Scientist: The target is the transcriptional regulator MraZ from Alphaproteobacteria, and the binder is a 68-residue minibinder.

Target: MSSAVFMGNGASALDGKGRFALPISFRSVLNAHSDEPGSMLVRAEPRRKCITLFGSKQVDFFQAKADETAQIALTRGDDFDPDQAAVDFWSTIKSVTIDSGGRFTLPPAFRRLYGITDGVFIVGGGRFAQIWDPERYLAESPTNPLAVEECEMFLEELRSKREGRA

Starting binder: SFSWALILDFVFILAFSLFGGGGNLPVLIRSEEDAIKYAKENKASEKEYDHMLEVFRHFKKEAEEANQ

Co-folded model of the target and the binder:
């Protein structure tokens, strides 16, 4: 794909209802990756401590890879339950729409599962981006020095607000 | 038993790693060693492990051909 990609990092505070503003560069990429502007898909990552965000046009890309995987299983003679596989995968994904104030509401279940309270750190990954609680991001020992520095600076700001030092 | 949820999660990450350009991410699957580590960390059964490696080699070849 030669279109826009999610690159760099962003950070955004959440309000009491779990609303946040997606950084402008990420919103532009999301809109380019989506059938309708102001819509995003979020996946509850079953085996990571983050949320993956992507635009609706990426569904076809992943579906093609899932189909290739199913074909490999059929060739191997593996037992394959396509209905259960579809449920197990697609039930982890939710659609979220931007509100009139330019914010997305992160669903409560996602916030609870991934320990997100008052801030998110967002990491670009090309076709997708990841949404992290900033403390959990750092706990995974990431190696990108720019992302680590930006996340630490954001976390310091959040901690200052929590302690009333702003 | 054989879990398609595990296999499809592996495929999601693998496709993201090989075709997504995700240099800023803390976990990527770009080599056979990475795939083996993923399988071990998720306690994959022998059947799941074999499937993951075949899937990895399939998509790795596809990604290399796409870069030609």
């Amino acid at each position: 794909m030669s279109s826009a990609v999610f690159m760099g990092n962003g950070a955004s505070a959440l309000d009491g209802k779990g609303r946040f503003a997606l950084p402008i560069s990420f919103r532009s990429v999301l809109n380019a990756h989506s059938d309708e502007p102001g819509s995003m898909l979020v996946r509850a990552e079953p085996r990571r401590k983050c949320i993956t965000l992507f635009g609706s046009k990426q569904v076809d890309f992943f579906q093609a890879k899932a189909d290739e995987t199913a074909q490999i299983a059929l060739t191997r003679g593996d037992d394959f339950d396509p209905d259960q596989a579809a449920v197990d995968f697609w039930s982890t994904i939710k659609s979220v729409t931007i509100d009139s104030g330019g914010r997305f509401t992160l669903p409560p279940a996602f916030r609870r599962l991934y320990g997100i309270t008052d801030g998110v750190f967002i990491v670009g990954g090309g076709r997708f981006a990841q949404i992290w609680d900033p403390e959990r991001y750092l706990a995974e020992s990431p190696t990108n020095p720019l992302a680590v520095e930006e996340c630490e600076m954001f976390l310091e700001e959040l901690r200052s607000k929590r302690e009333g030092r702003a | 038993s054989f879990s398609w949820a595990l296999i499809l999660d592996f495929v999601f990450i693998l496709a993201f790693s090989l075709f997504g350009g995700g240099g800023n991410l803390p976990v990527l699957i770009r080599s056979e060693e990475d795939a083996i580590k993923y399988a071990k960390e998720n306690k994959a059964s022998e059947k799941e492990y074999d499937h993951m490696l075949e899937v990895f080699r399939h998509f790795k070849k596809e990604a290399e051909e796409a870069n030609q």

Every structure and every change in binding we discuss is computed, inferred from how a structure prediction model rates each variant's interface, and none of it is measured. The starting binder is our first parent sequence. If we introduce His51Leu, in helix 3, should we expect the binder to improve?

Colleague: Yes, improvement is expected. In the parent sequence, the binder's His51 lies against the target's Ile72, Ala73 and Arg76. Leu51 keeps Ala73 and Arg76. Elsewhere, the binder's Phe2 reaches the target's Asp78 and Trp4 reaches Ala70, while Leu8 loses Ala85. A likely reason is that a nonpolar side chain suits Ala73 better than a polar imidazole does. Leu51 is carried forward into the parent sequence.

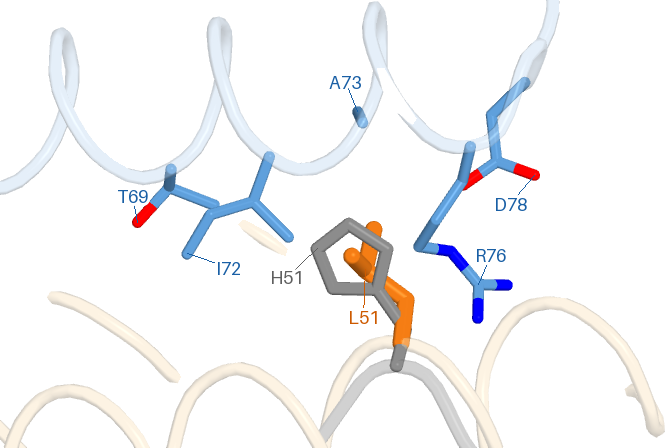
Close-up of His51Leu, with the old side chain in gray, the new one in orange and the target's Thr69, Ile72, Ala73, Arg76 and Asp78 in blue. In every panel, a dashed line is a polar contact in that particular model; only those that persist from model to model count as bonds in the text.

Scientist: Next is the double mutant Leu28Val/Leu51Gly, one change in a loop and one in helix 3. In terms of binding, is it an improvement or a regression?

Colleague: A large regression, by the prediction. In the parent sequence, the binder's Leu28 touches the target's Phe128, and Leu51 covers Ala73 and Arg76. For the mutant, the model can't place either new residue reliably, so there are no new contacts to read. Glycine has no side chain to cover Ala73, which probably hurts, but the two changes aren't separated. The parent sequence stays as it is.

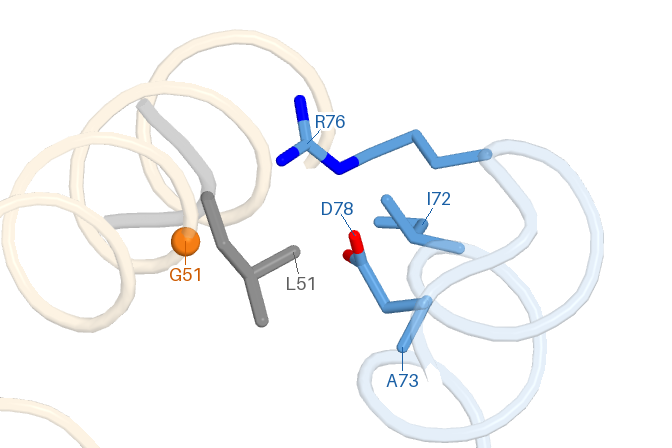
Close-up of Leu51Gly, with the variant laid onto the earlier design's pose beside the target's Ile72, Ala73, Arg76 and Asp78.

Scientist: Should I prioritize Ala5Gln/Phe16Arg, both in helix 1, when choosing which binders to make?

Colleague: No, deprioritize it; predicted binding falls. The binder's Ala5 makes only light contact with the target's Arg47, Ala85 and Asp88, and Gln5 shifts to Pro46 and Asp88. Phe16 sits against Phe61, Arg127 and Phe128. Arg16 keeps Phe128 but comes near Arg48, another positive charge. The backbone hydrogen bond between the binder's Gly20 and the target's Arg127 also disappears. Repulsion at Arg48 is a plausible cause, though the pair can't prove it. Neither change is kept.

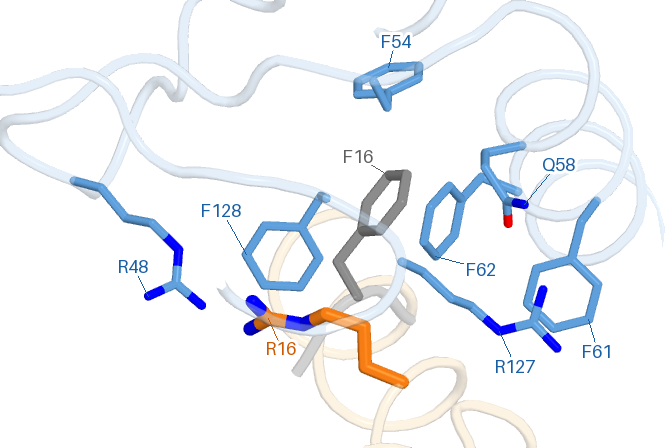
Close-up of Phe16Arg, with the target's Arg48, Phe54, Gln58, Phe61, Phe62, Arg127 and Phe128 drawn.

Scientist: Rank Leu51Gln against the parent sequence: which binds the target more strongly?

Colleague: The parent sequence is predicted to bind more strongly. Gln51 still touches the target's Ala73 and gains a hydrogen bond to Arg76, where Leu51 has only nonpolar contact with both. This is a single change, so the loss belongs to it. The new hydrogen bond apparently doesn't repay the cost of setting a polar amide against Ala73. Leu51 stays.

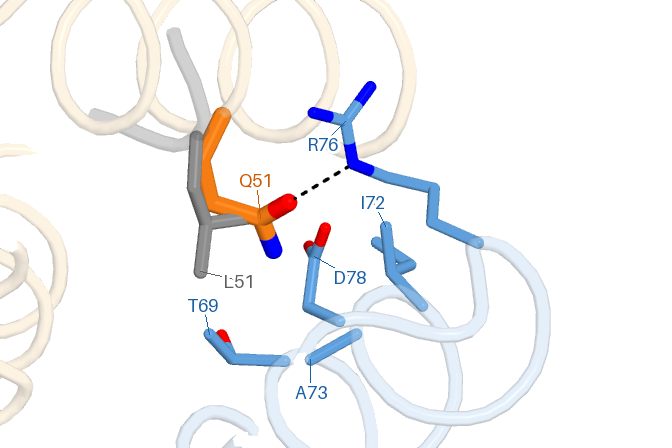
Close-up of Leu51Gln, with the target's Thr69, Ile72, Ala73, Arg76 and Asp78 drawn.

Scientist: If we introduce Val27Asn/Glu62Gln, in a loop and in helix 3, should we expect the binder to improve?

Colleague: Yes, the model expects an improvement. The binder's Val27 rests on the target's Trp132. Asn27 instead contacts Arg48, with a hydrogen bond from its backbone, and also hydrogen-bonds to Glu140. Glu62 has a salt bridge with Lys65 but sits close to the negative Glu68; Gln62 hydrogen-bonds to both. Removing that repulsion may help, but the pair doesn't show which change matters more. Both are carried forward, so the parent sequence now has Asn27, Leu51 and Gln62.

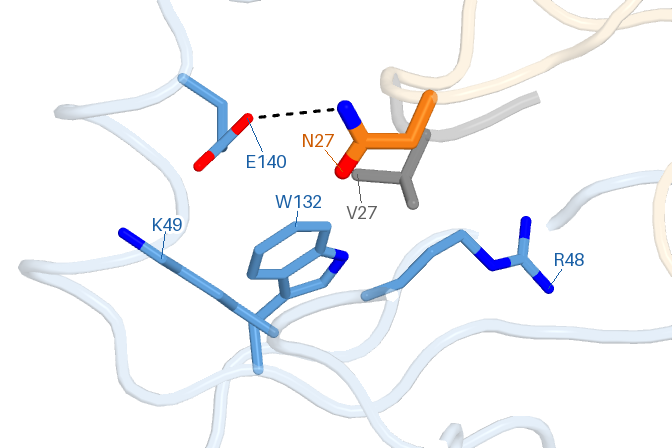
Close-up of Val27Asn, with the target's Arg48, Lys49, Trp132 and Glu140 drawn.

Scientist: Now Leu8Lys/Gly20Ala, in helix 1 and the loop after it. Is this mutant an improvement or a regression?

Colleague: A regression, and a large one in the prediction. Lys8 touches the same target residues as Leu8, Ala85 and Phe89. Ala20 keeps Gly20's backbone hydrogen bond to Arg127 and adds contact with Phe128. The binder's Phe16 loses the target's Phe61, and Glu54 loses its packing against Arg76. A charged amine in a nonpolar patch is a reasonable suspect, but the contacts alone don't account for so big a drop. Neither change is kept.

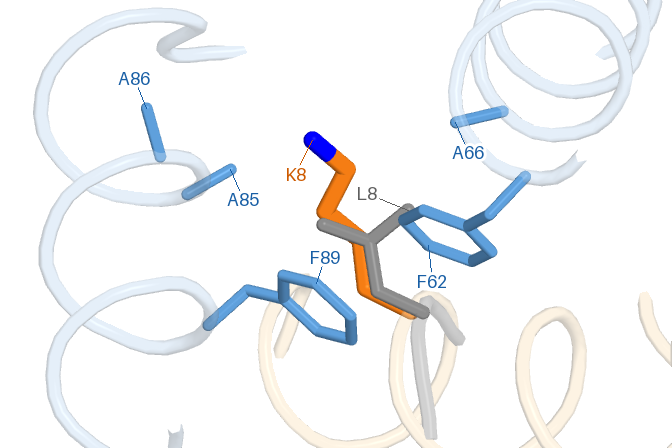
Close-up of Leu8Lys, with the target's Phe62, Ala66, Ala85, Ala86 and Phe89 drawn.

Scientist: Should I prioritize Pro26Lys/Leu51Trp, which alters a loop and helix 3?

Colleague: No, deprioritize it; binding is predicted to fall sharply. The binder's Pro26 nestles against the target's Trp132, Tyr137 and Glu140, and its backbone hydrogen-bonds to Gln130. Lys26 is left with one hydrogen bond, to the backbone of Glu140. Trp51 actually gains contacts: it covers Ile72, Ala73, Arg76 and Asp78 and hydrogen-bonds to Asp78. That points suspicion at the lost nonpolar contact around position 26, but the changes aren't tested apart. The parent sequence is unchanged.

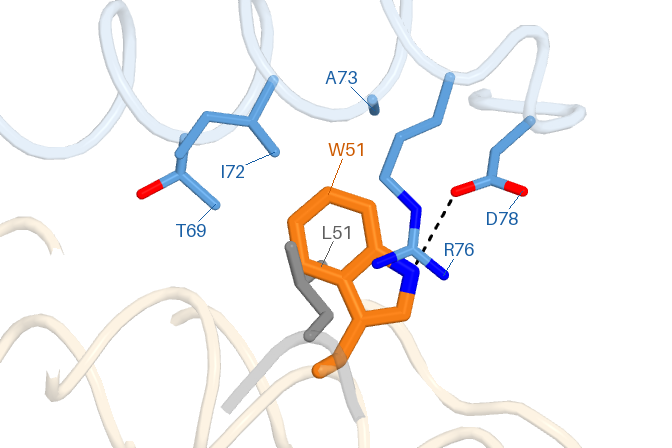
Close-up of Leu51Trp, with the target's Thr69, Ile72, Ala73, Arg76 and Asp78 drawn.

Scientist: Rank Asp9Leu/Leu51Ile against the parent sequence. Asp9 is in helix 1. Which is stronger?

Colleague: The parent sequence, by a wide predicted margin. The binder's Asp9 forms salt bridges with the target's Arg43 and Arg47, despite having Glu45 nearby. Leu9 touches only Pro46. Ile51 keeps Arg76 but loses Ala73. The binder's Lys47 does pick up a salt bridge with Asp78. Losing a negative charge that faces two arginines probably costs a good deal, though Ile51 may contribute. Asp9 and Leu51 both stay.

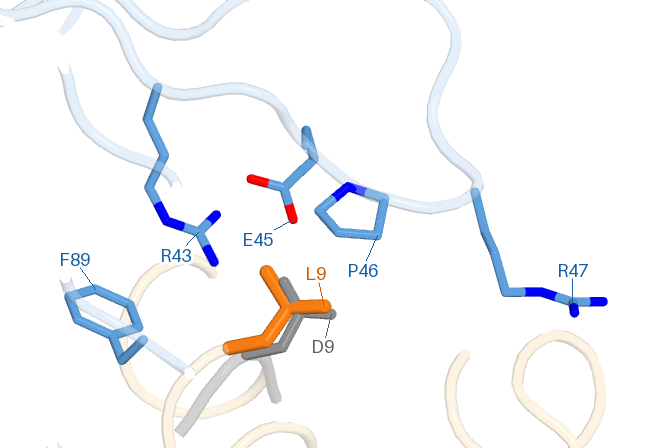
Close-up of Asp9Leu, with the target's Arg43, Glu45, Pro46, Arg47 and Phe89 drawn.

Scientist: If we introduce Phe2Ile/Leu51Asp, near the binder's start and in helix 3, should we expect it to improve?

Colleague: No, a decline is expected. Ile2 still touches the target's Asp78, as Phe2 does. Asp51 gains a salt bridge with Arg76 but gives up Ala73 and sits near Asp78, which is also negative. The salt bridge seems not to offset that repulsion and the lost nonpolar contact, though Ile2 may play a part. Neither change is carried forward.

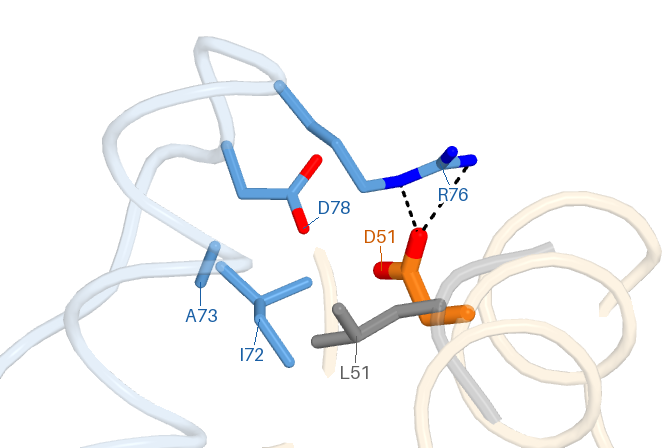
Close-up of Leu51Asp, with the target's Ile72, Ala73, Arg76 and Asp78 drawn.

Scientist: In terms of binding, is the loop mutant Leu25Ser an improvement or a regression?

Colleague: Neither; it is predicted to perform on par. The binder's Leu25 touches the target's Val123, Gly124, Gly125, Phe128 and Gln130, whereas Ser25 has just a hydrogen bond to Gln130. Meanwhile, the binder's Asn24 gains hydrogen bonds to the target's Asn9 and Tyr137. Those new polar contacts may balance the nonpolar ones lost. With no predicted gain, Leu25 stays in the parent sequence.

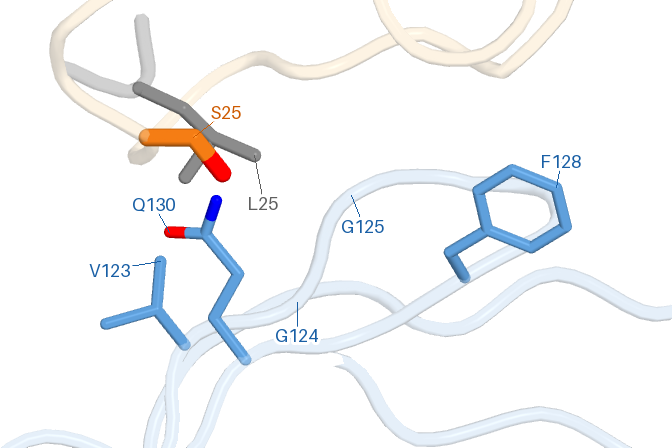
Close-up of Leu25Ser, with the target's Val123, Gly124, Gly125, Phe128 and Gln130 drawn.

Scientist: Should I prioritize Phe16Gln/Gln62Lys, in helices 1 and 3?

Colleague: No particular reason to; predicted binding is about unchanged. The binder's Phe16 now touches the target's Gln58, Phe61, Arg127 and Phe128. Gln16 keeps only Phe128 but hydrogen-bonds to Arg48. Lys62 trades hydrogen bonds to Lys65 and Glu68 for a salt bridge with Glu68. A neutral amide can sit beside Arg48 without repelling it, which may be why this pair holds up. The parent sequence keeps Phe16 and Gln62.

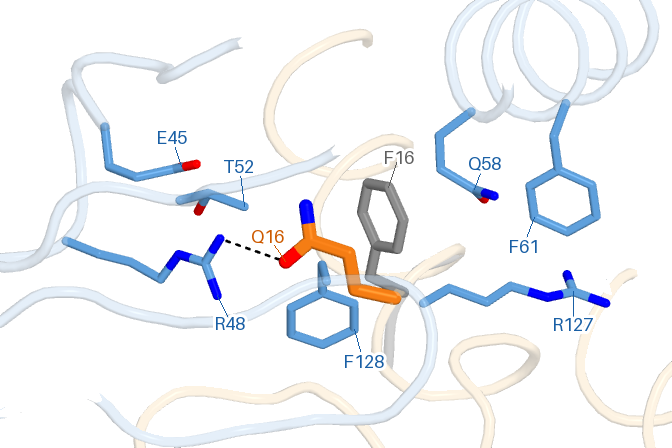
Close-up of Phe16Gln, with the target's Glu45, Arg48, Thr52, Gln58, Phe61, Arg127 and Phe128 drawn.

Scientist: Rank Leu51Phe against the parent sequence: which binds more strongly?

Colleague: Neither; the prediction treats them as about equivalent. Phe51 reaches the target's Thr69 and Ile72 as well as Ala73 and Arg76. In exchange, the binder's Phe2 loses Asp78, and Glu54 loses its packing against Arg76. A larger nonpolar side chain is evidently tolerated here, with the local gain perhaps offset by those losses. Leu51 stays.

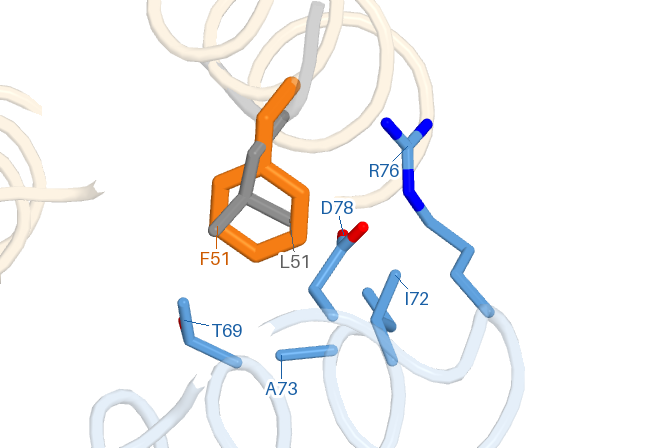
Close-up of Leu51Phe, with the target's Thr69, Ile72, Ala73, Arg76 and Asp78 drawn.

Scientist: If we introduce Phe16Met/Lys47Asn, in helices 1 and 3, should we expect the binder to improve?

Colleague: No, no meaningful change is expected. Met16 keeps the target's Phe128 but loses Gln58, Phe61 and Arg127. Asn47 preserves Lys47's backbone hydrogen bond to Arg76, which doesn't depend on the side chain. The binder's Phe2 gains the target's Phe80, while Tyr38 loses Arg47. Methionine is still nonpolar, which may be enough beside Phe128. Neither change enters the parent sequence.

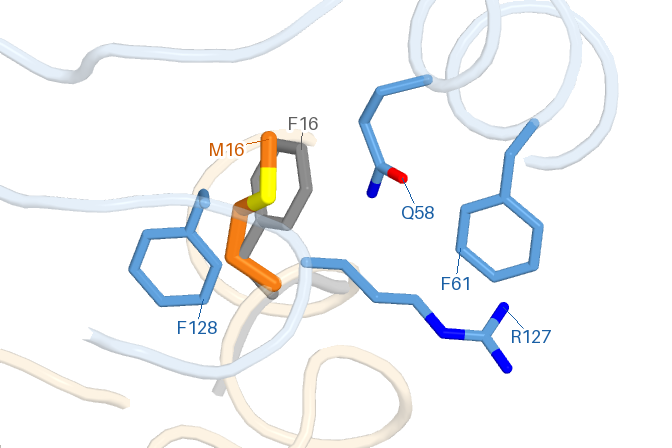
Close-up of Phe16Met, with the target's Gln58, Phe61, Arg127 and Phe128 drawn.

Scientist: Is Ala5Lys, in helix 1, an improvement or a regression?

Colleague: Neither; its predicted binding is on par. Both Ala5 and Lys5 touch the target's Asp88. Opposite charges could attract there, but the model shows no salt bridge. The binder's Leu6, Asp9 and Tyr38 all lose packing against the target's Arg47. Position 5 looks like an undemanding spot, and Ala5 stays.

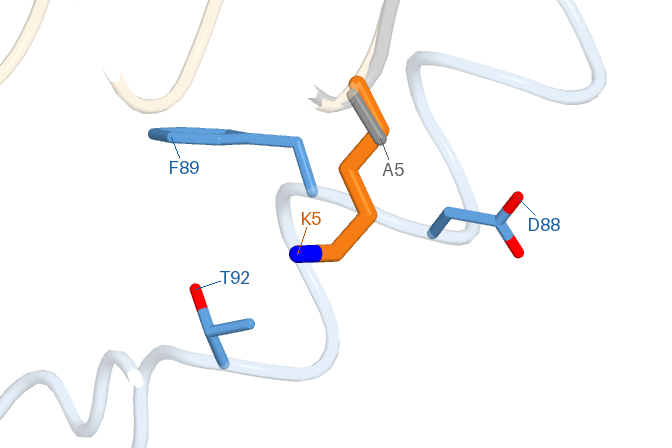
Close-up of Ala5Lys, with the target's Asp88, Phe89 and Thr92 drawn.

Scientist: Should I prioritize Glu54Asp, in helix 3?

Colleague: There's no particular reason to; predicted binding is about the same. Asp54 retains Glu54's salt bridge with the target's Arg76 but loses the packing against Ile72 and Arg76. The binder's Phe2 gains Phe80. Keeping the negative charge probably matters more here than side-chain length. The parent sequence keeps Glu54.

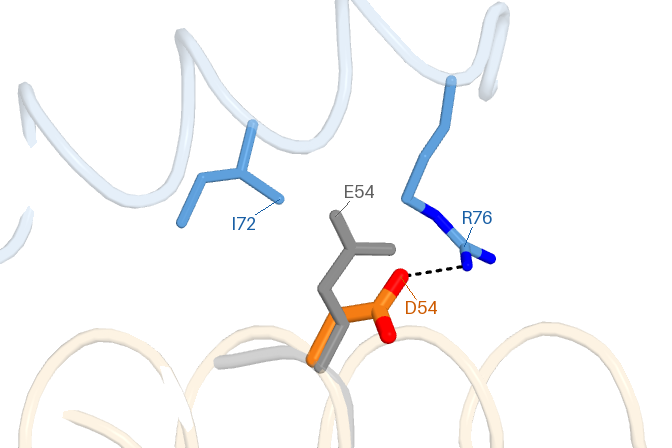
Close-up of Glu54Asp, with the target's Ile72 and Arg76 drawn.

Scientist: Rank Asp9Glu/Gly20Phe against the parent sequence. Which binds more strongly?

Colleague: The parent sequence, and the predicted gap is large. Glu9 keeps a salt bridge with the target's Arg43 but swaps Arg47 for Arg48. Phe20 contacts His33, Gln58 and Arg127, but Gly20's backbone hydrogen bond to Arg127 is lost. The whole binder shifts, and Phe12 loses Arg43 and Thr52. The bulk of Phe20 may force that shift, but longer Glu9 could share the blame. Neither change is kept.

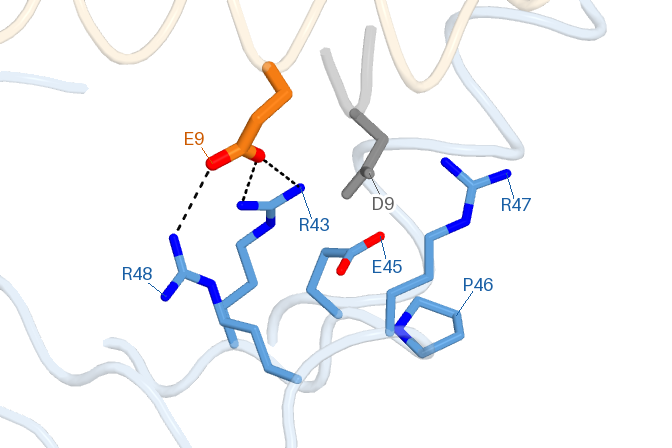
Close-up of Asp9Glu, with the target's Arg43, Glu45, Pro46, Arg47 and Arg48 drawn.

Scientist: If we introduce Phe12Pro, in the middle of helix 1, should we expect the binder to improve?

Colleague: No, expect a steep decline. The binder's Phe12 fills a pocket formed by the target's Arg43, Thr52, Phe54, Phe62 and Phe89. Pro12 reaches only Arg43 and Phe89. Nearby, Leu8 loses Phe89, Val11 loses Phe62 and Phe16 loses Phe61. Proline lacks the aromatic ring and tends to disrupt the middle of a helix, so both effects may contribute. Phe12 stays.

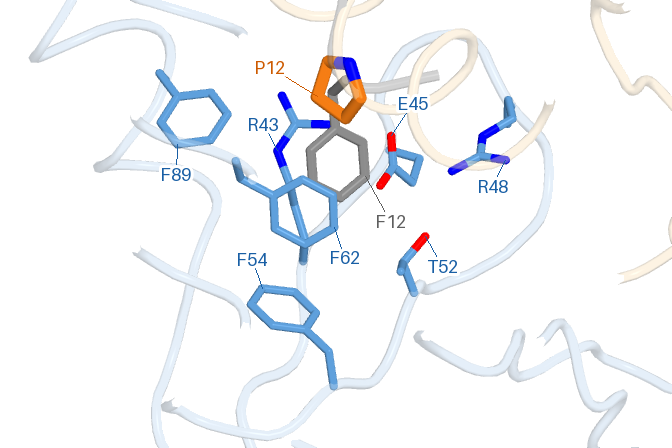
Close-up of Phe12Pro, with the target's Arg43, Glu45, Arg48, Thr52, Phe54, Phe62 and Phe89 drawn.

Scientist: And Gly20Asp/Phe59Glu, in a loop and helix 3: improvement or regression?

Colleague: A regression, according to the prediction. Asp20 has no lasting contact with the target, so Gly20's backbone hydrogen bond to Arg127 goes. Phe59 rests on Lys65 and Glu68; Glu59 gains a salt bridge with Lys65 but lies near the negative Glu68. The binder's Gln62 also loses its hydrogen bond to Glu68. Repulsion from Glu68 may contribute, but the pair leaves the main cause open. The parent sequence is unchanged.

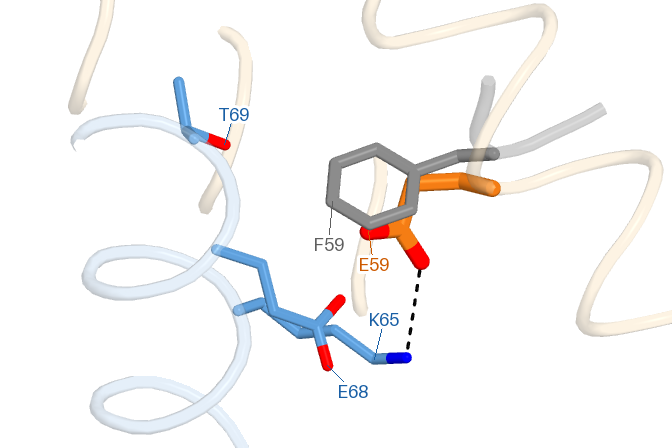
Close-up of Phe59Glu, with the target's Lys65, Glu68 and Thr69 drawn.

Scientist: Should I prioritize Trp4Pro/Asn24Asp, near the start of helix 1 and in the loop after it?

Colleague: Yes, prioritize it; predicted binding rises. Trp4 touches the target's Thr69, Ala70, Ala73, Phe80 and Ala85, and Pro4 keeps only Phe80 and Ala85. However, the binder's Phe2 gains Asp79 and Phe80, and Ile7 gains Phe80. Asp24 keeps Asn24's hydrogen bond to Thr143 and adds one to the backbone of Asn144. Those added contacts may explain the gain, but the pair doesn't divide the credit. Both changes are carried forward.

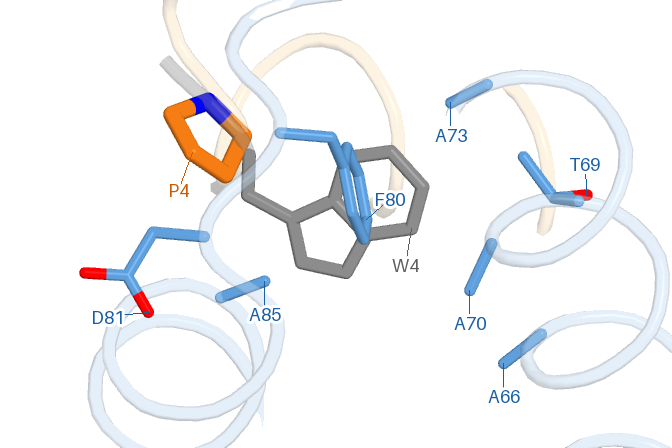
Close-up of Trp4Pro, with the target's Ala66, Thr69, Ala70, Ala73, Phe80, Asp81 and Ala85 drawn.

Scientist: Which design comes out best overall?

Colleague: That last mutant. It combines Trp4Pro, Asn24Asp, Val27Asn, His51Leu and Glu62Gln, and is predicted to bind far better than the starting binder.

Best design: SFSPALILDFVFILAFSLFGGGGDLPNLIRSEEDAIKYAKENKASEKEYDLMLEVFRHFKKQAEEANQ

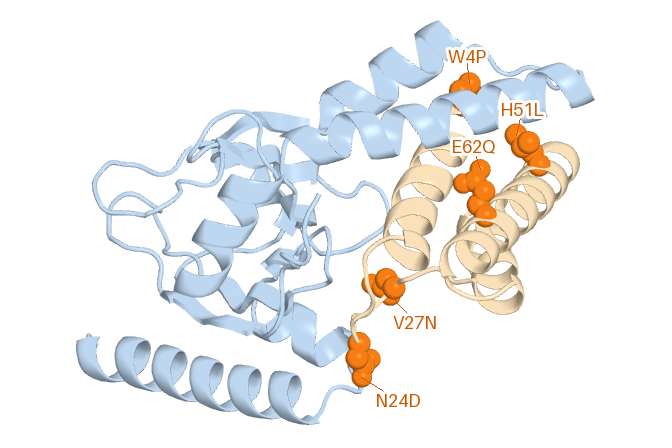
The whole final complex, with the target in pale blue, the binder in pale orange and the side chains that differ from the start shown as orange spheres.

Scientist: So what does this target want from a binder?

Colleague: The predictions favor a nonpolar core with well-placed charges around it. In helix 1, keep Phe12 in its pocket; proline there is costly on its own. Leu8 faces Ala66, Phe80 and Ala85, and lysine there appears only in a losing pair. Keep Asp9 facing Arg43 and Arg47, since leucine and even glutamate appear in pairs that fall sharply. Position 16 is more forgiving: glutamine and methionine hold level in pairs, but arginine, near Arg48, is in a losing one.

In helix 3, position 51 wants a nonpolar side chain against Ala73 and Arg76. Leucine beats histidine and glutamine, and phenylalanine matches it. Position 54 wants a negative charge for Arg76, and aspartate serves as well as glutamate. At position 62, near both Lys65 and Glu68, glutamine is in a winning pair and lysine in a level one.

In the loops, Gly20 is best left alone, as all three replacements sit in losing pairs. Pro26 fits beside Trp132 and Tyr137, and its one replacement, lysine, also loses in a pair. Asp24 and Asn27 offer useful polar contacts, though each arrives with a partner. Position 25 accepts serine and position 5 accepts lysine without a predicted loss.

Above all, avoid adding positive charge near Arg48, negative charge near Asp78 or Glu68, or polar groups against Ala73. The first two warnings rest partly on paired changes, so they are good candidates for testing one at a time.